# Mutations in an antibody Fv designed against a LysR family transcriptional regulator

Target, an alphaproteobacterial LysR family regulator (possibly a single domain): MTDTPQPSLKPILRIHFSGQDRLGRGKMELLEHIRETGSISAAGRAMDMSYRRAWLLISELNHMFREPAVESQRGGQKGGGAALTPFGEELLRRFRGMETTLRAAIADDLDWLEANRSTDDASAEKP

Starting Fv: VH: EVQLVESGGGLVQPGRSLRLSCTASGFTFSESDMDWVRQAPGKGLEWVAEIDGGGDKYHTEYAESVKGRFTISRDDSKSIVYLQMNSLRTEDTALYYCTRAEYLFIGAEHAYIMDVWGKGTTVTVSS VL: DIQMTQSPSSVSASVGDRVTITCRASQSIYSNLNWYQQKPGKAPKLLIYKASNLQSGVPSRFSGSGSGTDFTLTISSLQPEDFASYFCQQYPGLPLTFGGGTKVEME

Residues are numbered sequentially along each chain, with binder residues marked heavy or light. The starting site centred on a target helix running through Tyr51, Arg52, Trp55 and His63, with target Asp48 and Lys78 in neighbouring loops. All structures and effects on binding were computed, so they are plausible estimates rather than measurements. Each step was compared with the parent sequence, the best design up to that point.

## 1. Light p.Tyr30Thr

The predicted change in binding for light p.Tyr30Thr was a decrease. In CDR-L1, light Tyr30 had rested against target His63. The threonine could not be placed reliably, so lost ring packing was only a tentative explanation. The tyrosine was retained.

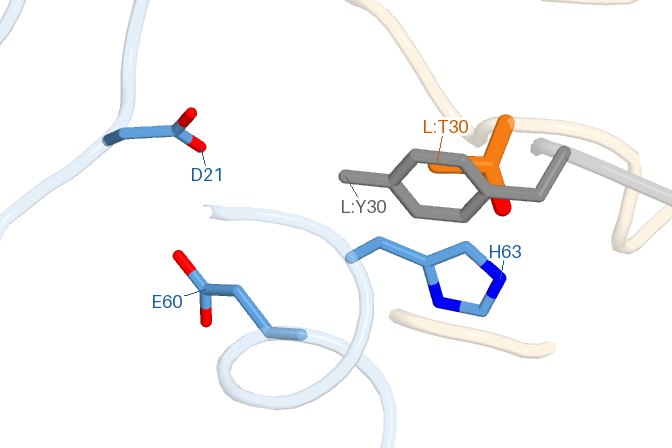
Light p.Tyr30Thr, with the old side chain in gray, the new one in orange, and target Asp21, Glu60 and His63 in blue. Throughout, dashed lines are the polar contacts of just the one model drawn; the description keeps to bonds found in a majority of the models.

## 2. Heavy p.Tyr103Asp

With heavy p.Tyr103Asp, the Fv was predicted to bind about equally well. Both residues at this CDR-H3 position lay against target Tyr51 and Lys78, and aspartate added hydrogen bonds to target Tyr51 and the Gly79 backbone. Losses elsewhere, including contact between heavy Tyr112 and target Trp55, may have offset these gains. The parent sequence was unchanged.

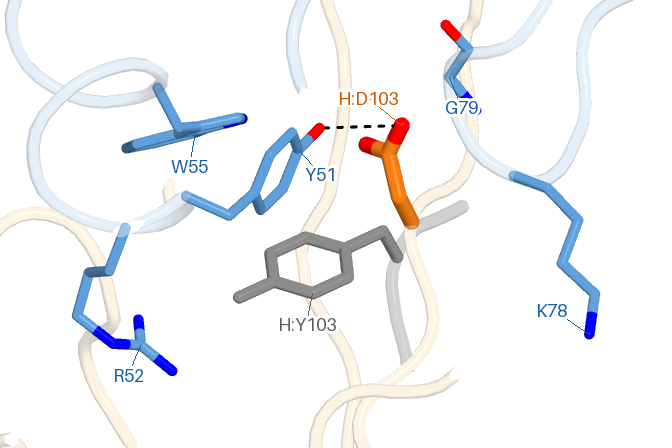
Heavy p.Tyr103Asp with target Tyr51, Arg52, Trp55, Lys78 and Gly79.

## 3. Heavy p.Tyr112Met

Heavy p.Tyr112Met amounted to a large predicted improvement. In CDR-H3, methionine packed against target Arg52 and Trp55, as tyrosine had, but the surrounding bonds changed. Target Arg52 exchanged its salt bridge with heavy Glu50 for one with heavy Asp35 and gained a hydrogen bond with heavy Tyr103, while heavy Asp52 bonded to the backbone of target Tyr51. The slimmer, flexible methionine may have let the arginine settle among its polar partners. The mutation was carried forward.

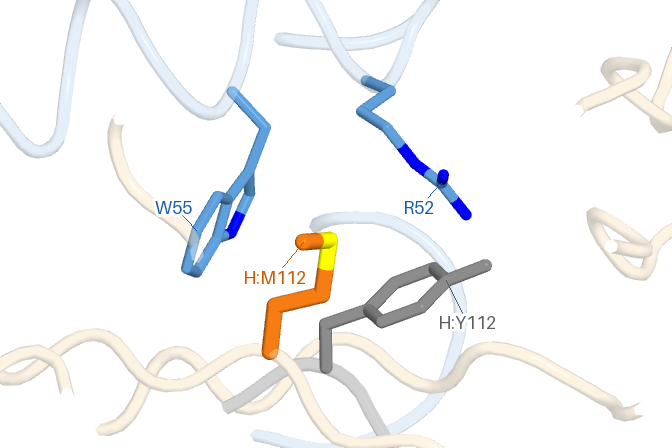
Heavy p.Tyr112Met with target Arg52 and Trp55.

## 4. Heavy p.His110Phe

For heavy p.His110Phe, the computed change in binding was negligible. The CDR-H3 histidine had touched target Trp55, Ser59 and Asn62. Phenylalanine gave up target Asn62 but reached the hydrophobic Ile40 and Ile58, while heavy Phe105 lost a backbone hydrogen bond to target Ser72. Either ring apparently suited this surface, and histidine was kept.

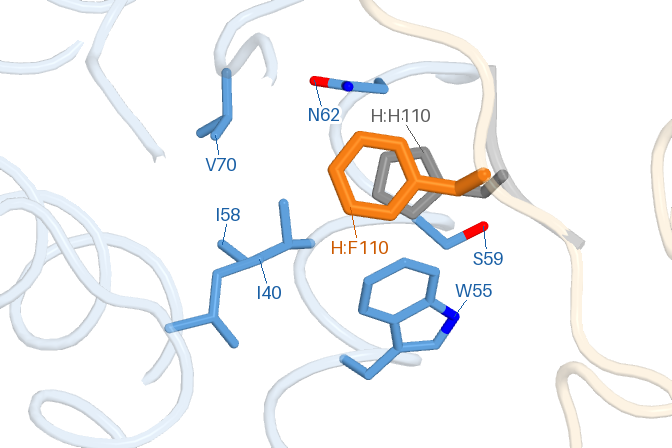
Heavy p.His110Phe with target Ile40, Trp55, Ile58, Ser59, Asn62 and Val70.

## 5. Light p.Pro92Ala

Once light p.Pro92Ala was made, the Fv was expected to bind better. Both proline and alanine at this CDR-L3 position only grazed target Leu56, so direct contact did not explain the gain. Nearby, heavy Met112 reached target Leu56 and light Leu94 packed against target Arg52. Removing the backbone constraint of proline may have helped these neighbours fit. The alanine entered the parent sequence.

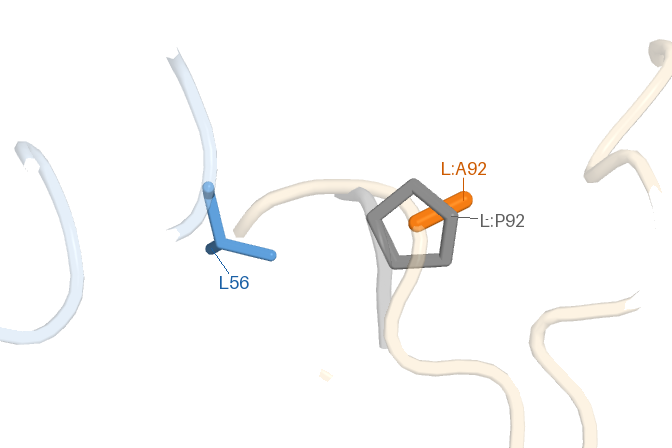
Light p.Pro92Ala with target Leu56.

## 6. Heavy p.Phe105Thr

Overall, heavy p.Phe105Thr was modelled as a neutral change. The CDR-H3 phenylalanine had covered target Ile40, Val70, Glu71 and Ser72, with its backbone hydrogen-bonded to target Ser72 and Gly76. Threonine merely brushed target Ser72, Gly75 and Gly76. A new hydrogen bond from light Asn32 to target Ser59 may have compensated, but the contacts did not fully account for the tolerance. The mutation was not adopted.

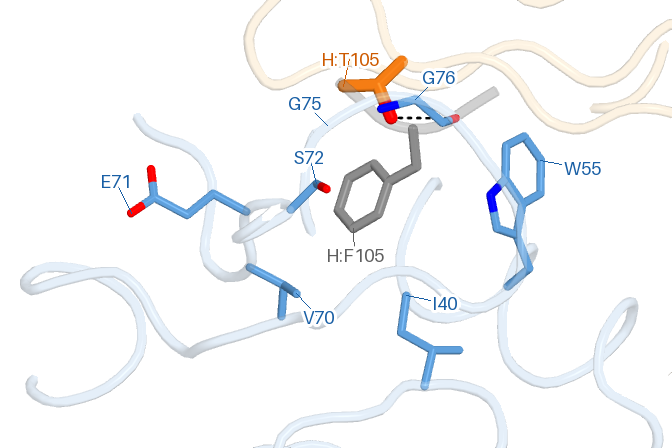
Heavy p.Phe105Thr with target Ile40, Trp55, Val70, Glu71, Ser72, Gly75 and Gly76.

## 7. Heavy p.Met112Tyr

The predicted effect of heavy p.Met112Tyr was a decrease in binding. The restored tyrosine still lay against target Arg52 and Trp55 and even hydrogen-bonded to the arginine, but it lacked methionine's contact with target Leu56. Together with step 3, this suggested that an adaptable nonpolar shape mattered more here than an added hydrogen bond. Methionine stayed.

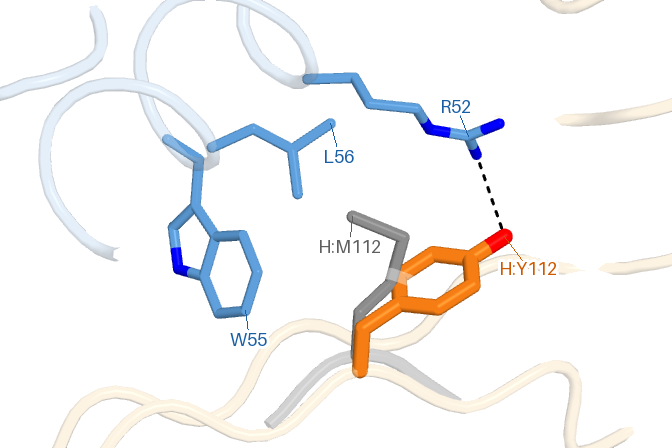
Heavy p.Met112Tyr with target Arg52, Trp55 and Leu56.

## 8. Heavy p.Ala111Ile

With heavy p.Ala111Ile, the Fv was predicted to bind more tightly. Neither residue at this CDR-H3 position made more than glancing contact with target Trp55. Elsewhere, light Tyr30 gained packing against target Glu60 and light Asn32 hydrogen-bonded to target Ser59, although heavy Phe105 lost its backbone bond to target Ser72. The branched side chain may have acted indirectly, by steadying the loop or its fit against the light chain. The mutation was carried forward.

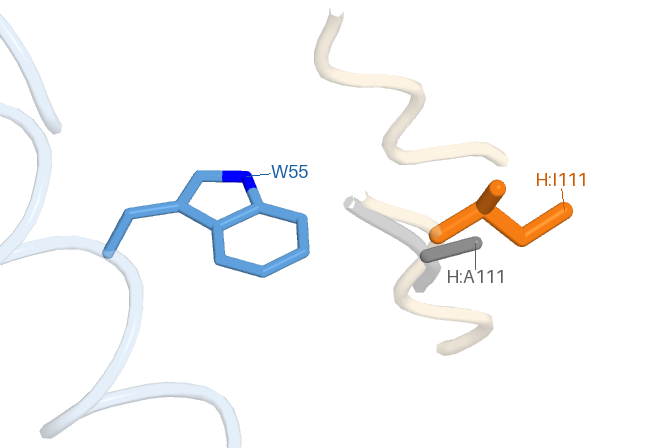
Heavy p.Ala111Ile with target Trp55.

## 9. Light p.Tyr91Phe

Light p.Tyr91Phe was a setback for predicted binding. The CDR-L3 ring rested on target Trp55 with or without its hydroxyl group. However, heavy Asp52 and Tyr103 lost their packing against target Tyr51, and heavy Glu61 against target Ser50, while heavy Asp33 formed a salt bridge with target Arg52. The hydroxyl may have helped organise the wider interface, although its own contacts did not show how. The parent sequence was retained.

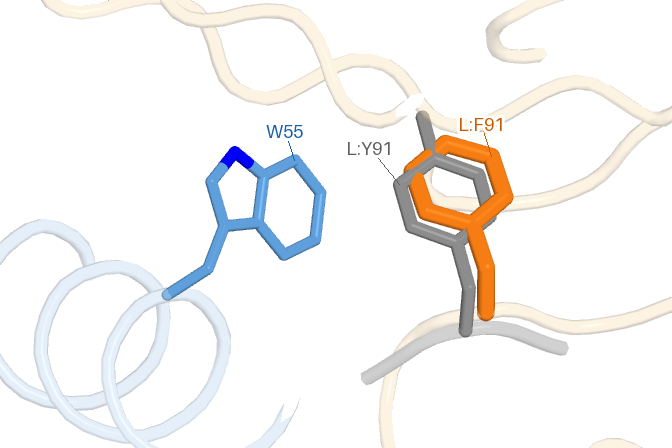
Light p.Tyr91Phe with target Trp55.

## 10. Light p.Leu94Ile

The modelled change in binding for light p.Leu94Ile was essentially nil. Both isomers packed from CDR-L3 against target Arg52, Arg53 and Leu56. The surface offered by the leucine and the arginine stems appeared to accept either branching pattern. Light Leu94 was kept.

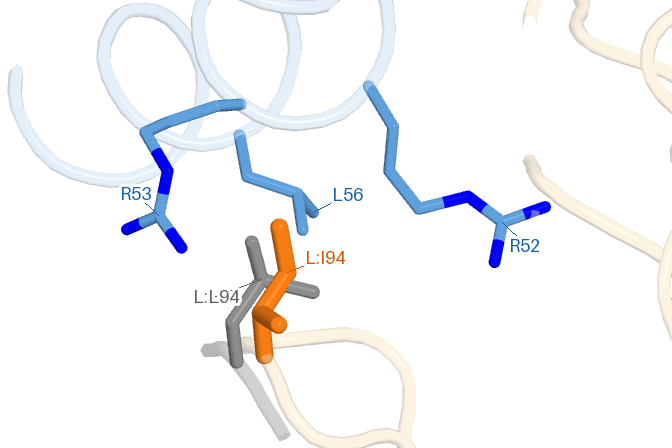
Light p.Leu94Ile with target Arg52, Arg53 and Leu56.

## 11. Heavy p.His110Gly

When heavy p.His110Gly was made, the Fv was expected to bind less well. Histidine had packed against target Trp55, Ile58 and Ser59 and hydrogen-bonded to target Asn62, whereas glycine scarcely reached the tryptophan. Heavy Phe105 also left target Val70, Glu71 and Ser72 for Trp55. Because phenylalanine had been tolerated in step 4, lost ring bulk and a looser loop were likelier causes than the missing hydrogen bond. The mutation was discarded.

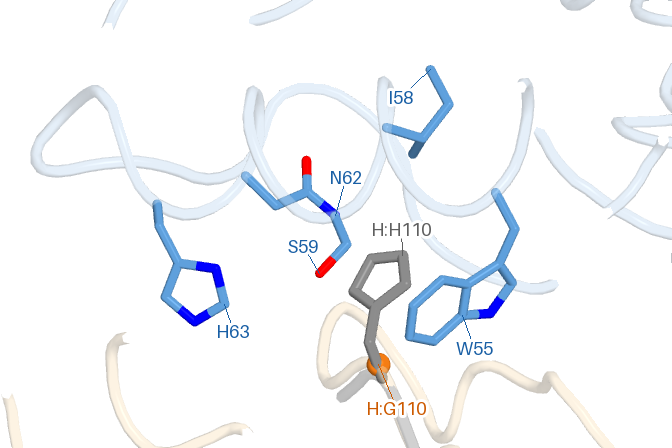
Heavy p.His110Gly with target Trp55, Ile58, Ser59, Asn62 and His63.

## 12. Heavy p.Ile111Val

On balance, heavy p.Ile111Val was predicted to be neutral. Valine, like isoleucine, only skimmed target Trp55, and the backbone of heavy Phe105 regained hydrogen bonds to target Ser72 and Gly76. The result was consistent with an indirect role that either β-branched residue could fill. Isoleucine remained in the parent sequence.

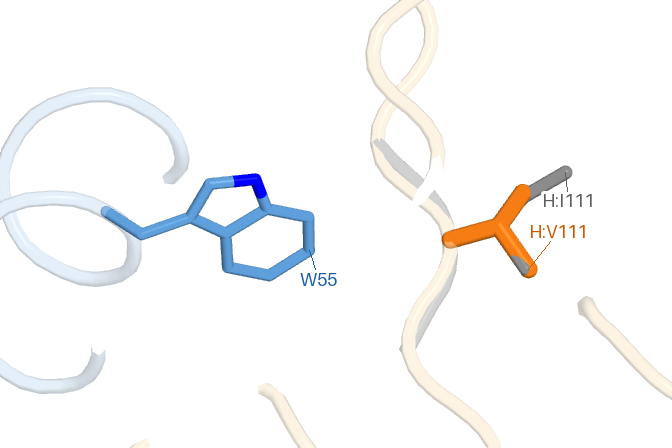
Heavy p.Ile111Val with target Trp55.

## 13. Light p.Tyr30Asn

The computed effect of light p.Tyr30Asn was a decrease in binding. In this parent sequence, tyrosine hydrogen-bonded to target Asp21 and lay against target Glu60 and His63. Asparagine kept only the histidine contact, and light Asn32 lost its bond to target Ser59. Like threonine in step 1, it was probably too short to replace a ring tipped with a hydroxyl. Tyrosine was retained.

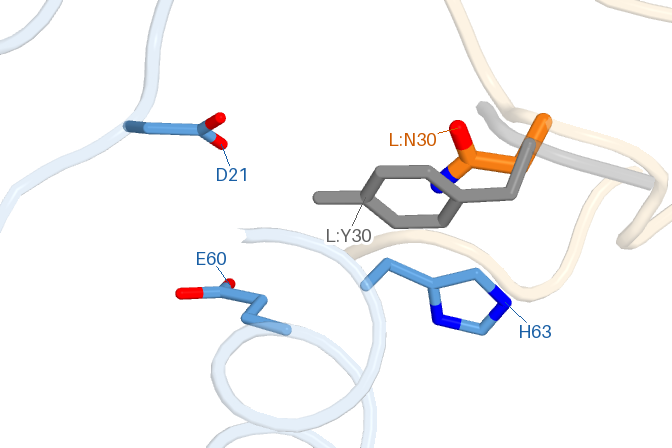
Light p.Tyr30Asn with target Asp21, Glu60 and His63.

## 14. Light p.Leu96Tyr

With light p.Leu96Tyr, the Fv was predicted to bind more weakly. The CDR-L3 leucine had made marginal contact with target Arg52, and tyrosine added only a faint touch on target Leu56. Meanwhile, heavy Met112 lost its packing against both residues, suggesting that the larger ring crowded its neighbour. The parent sequence was unchanged.

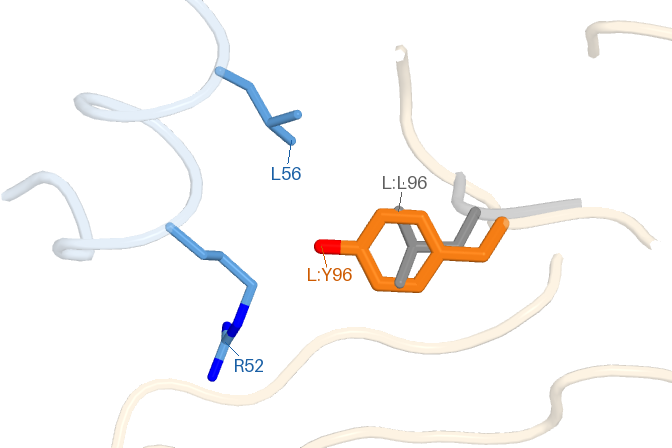
Light p.Leu96Tyr with target Arg52 and Leu56.

## 15. Light p.Gln27Tyr

Light p.Gln27Tyr came out neutral for predicted binding. Glutamine and tyrosine each rested against target Gln20, so the ring seemed to add little at this CDR-L1 position. Glutamine was kept.

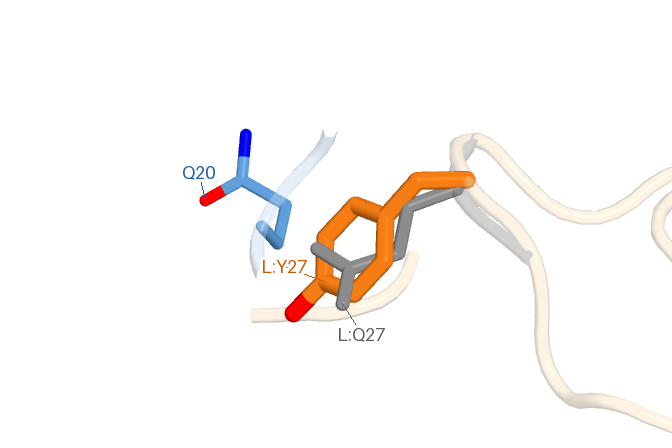
Light p.Gln27Tyr with target Gln20.

## Highest-ranked design

The best design combined heavy p.Ala111Ile/p.Tyr112Met with light p.Pro92Ala. It ranked far above the starting Fv in predicted binding, and its interface was modelled with confidence.

Final Fv: VH: EVQLVESGGGLVQPGRSLRLSCTASGFTFSESDMDWVRQAPGKGLEWVAEIDGGGDKYHTEYAESVKGRFTISRDDSKSIVYLQMNSLRTEDTALYYCTRAEYLFIGAEHIMIMDVWGKGTTVTVSS VL: DIQMTQSPSSVSASVGDRVTITCRASQSIYSNLNWYQQKPGKAPKLLIYKASNLQSGVPSRFSGSGSGTDFTLTISSLQPEDFASYFCQQYAGLPLTFGGGTKVEME

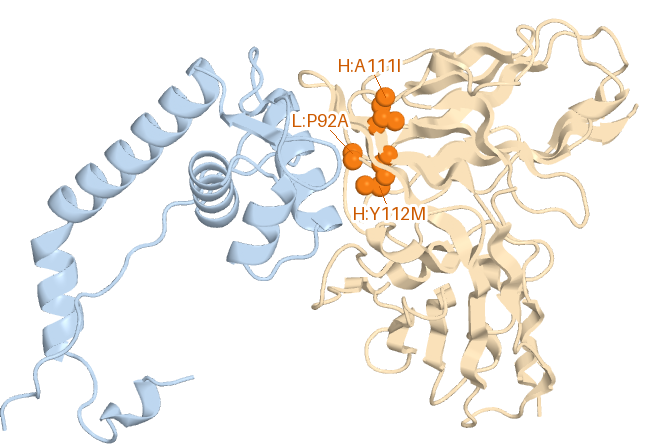
The whole final complex, with the target in pale blue, the binder in pale orange and the side chains that differ from the start as orange spheres.

## What the predictions favoured

The predictions favoured a close fit around target Arg52, Trp55 and Leu56. This came from flexible methionine at heavy 112, a ring (histidine or phenylalanine) at heavy 110, tyrosine at light 91, and leucine or isoleucine at light 94. Tyrosine at light 30 extended the interface to target Asp21, Glu60 and His63. Positions with little direct contact also mattered, with alanine preferred to proline at light 92 and a β-branched residue preferred at heavy 111.

Salt bridges joined heavy Asp33, Asp35, Lys57 and Glu61 to target Lys78, Arg52, Asp48 and Arg53, respectively, although none of these positions was mutated. Heavy 103, heavy 105 and light 27 each tolerated the one substitution tried.

The predictions argued against tyrosine at heavy 112 or light 96, glycine at heavy 110, short polar side chains at light 30, and removal of the hydroxyl at light 91.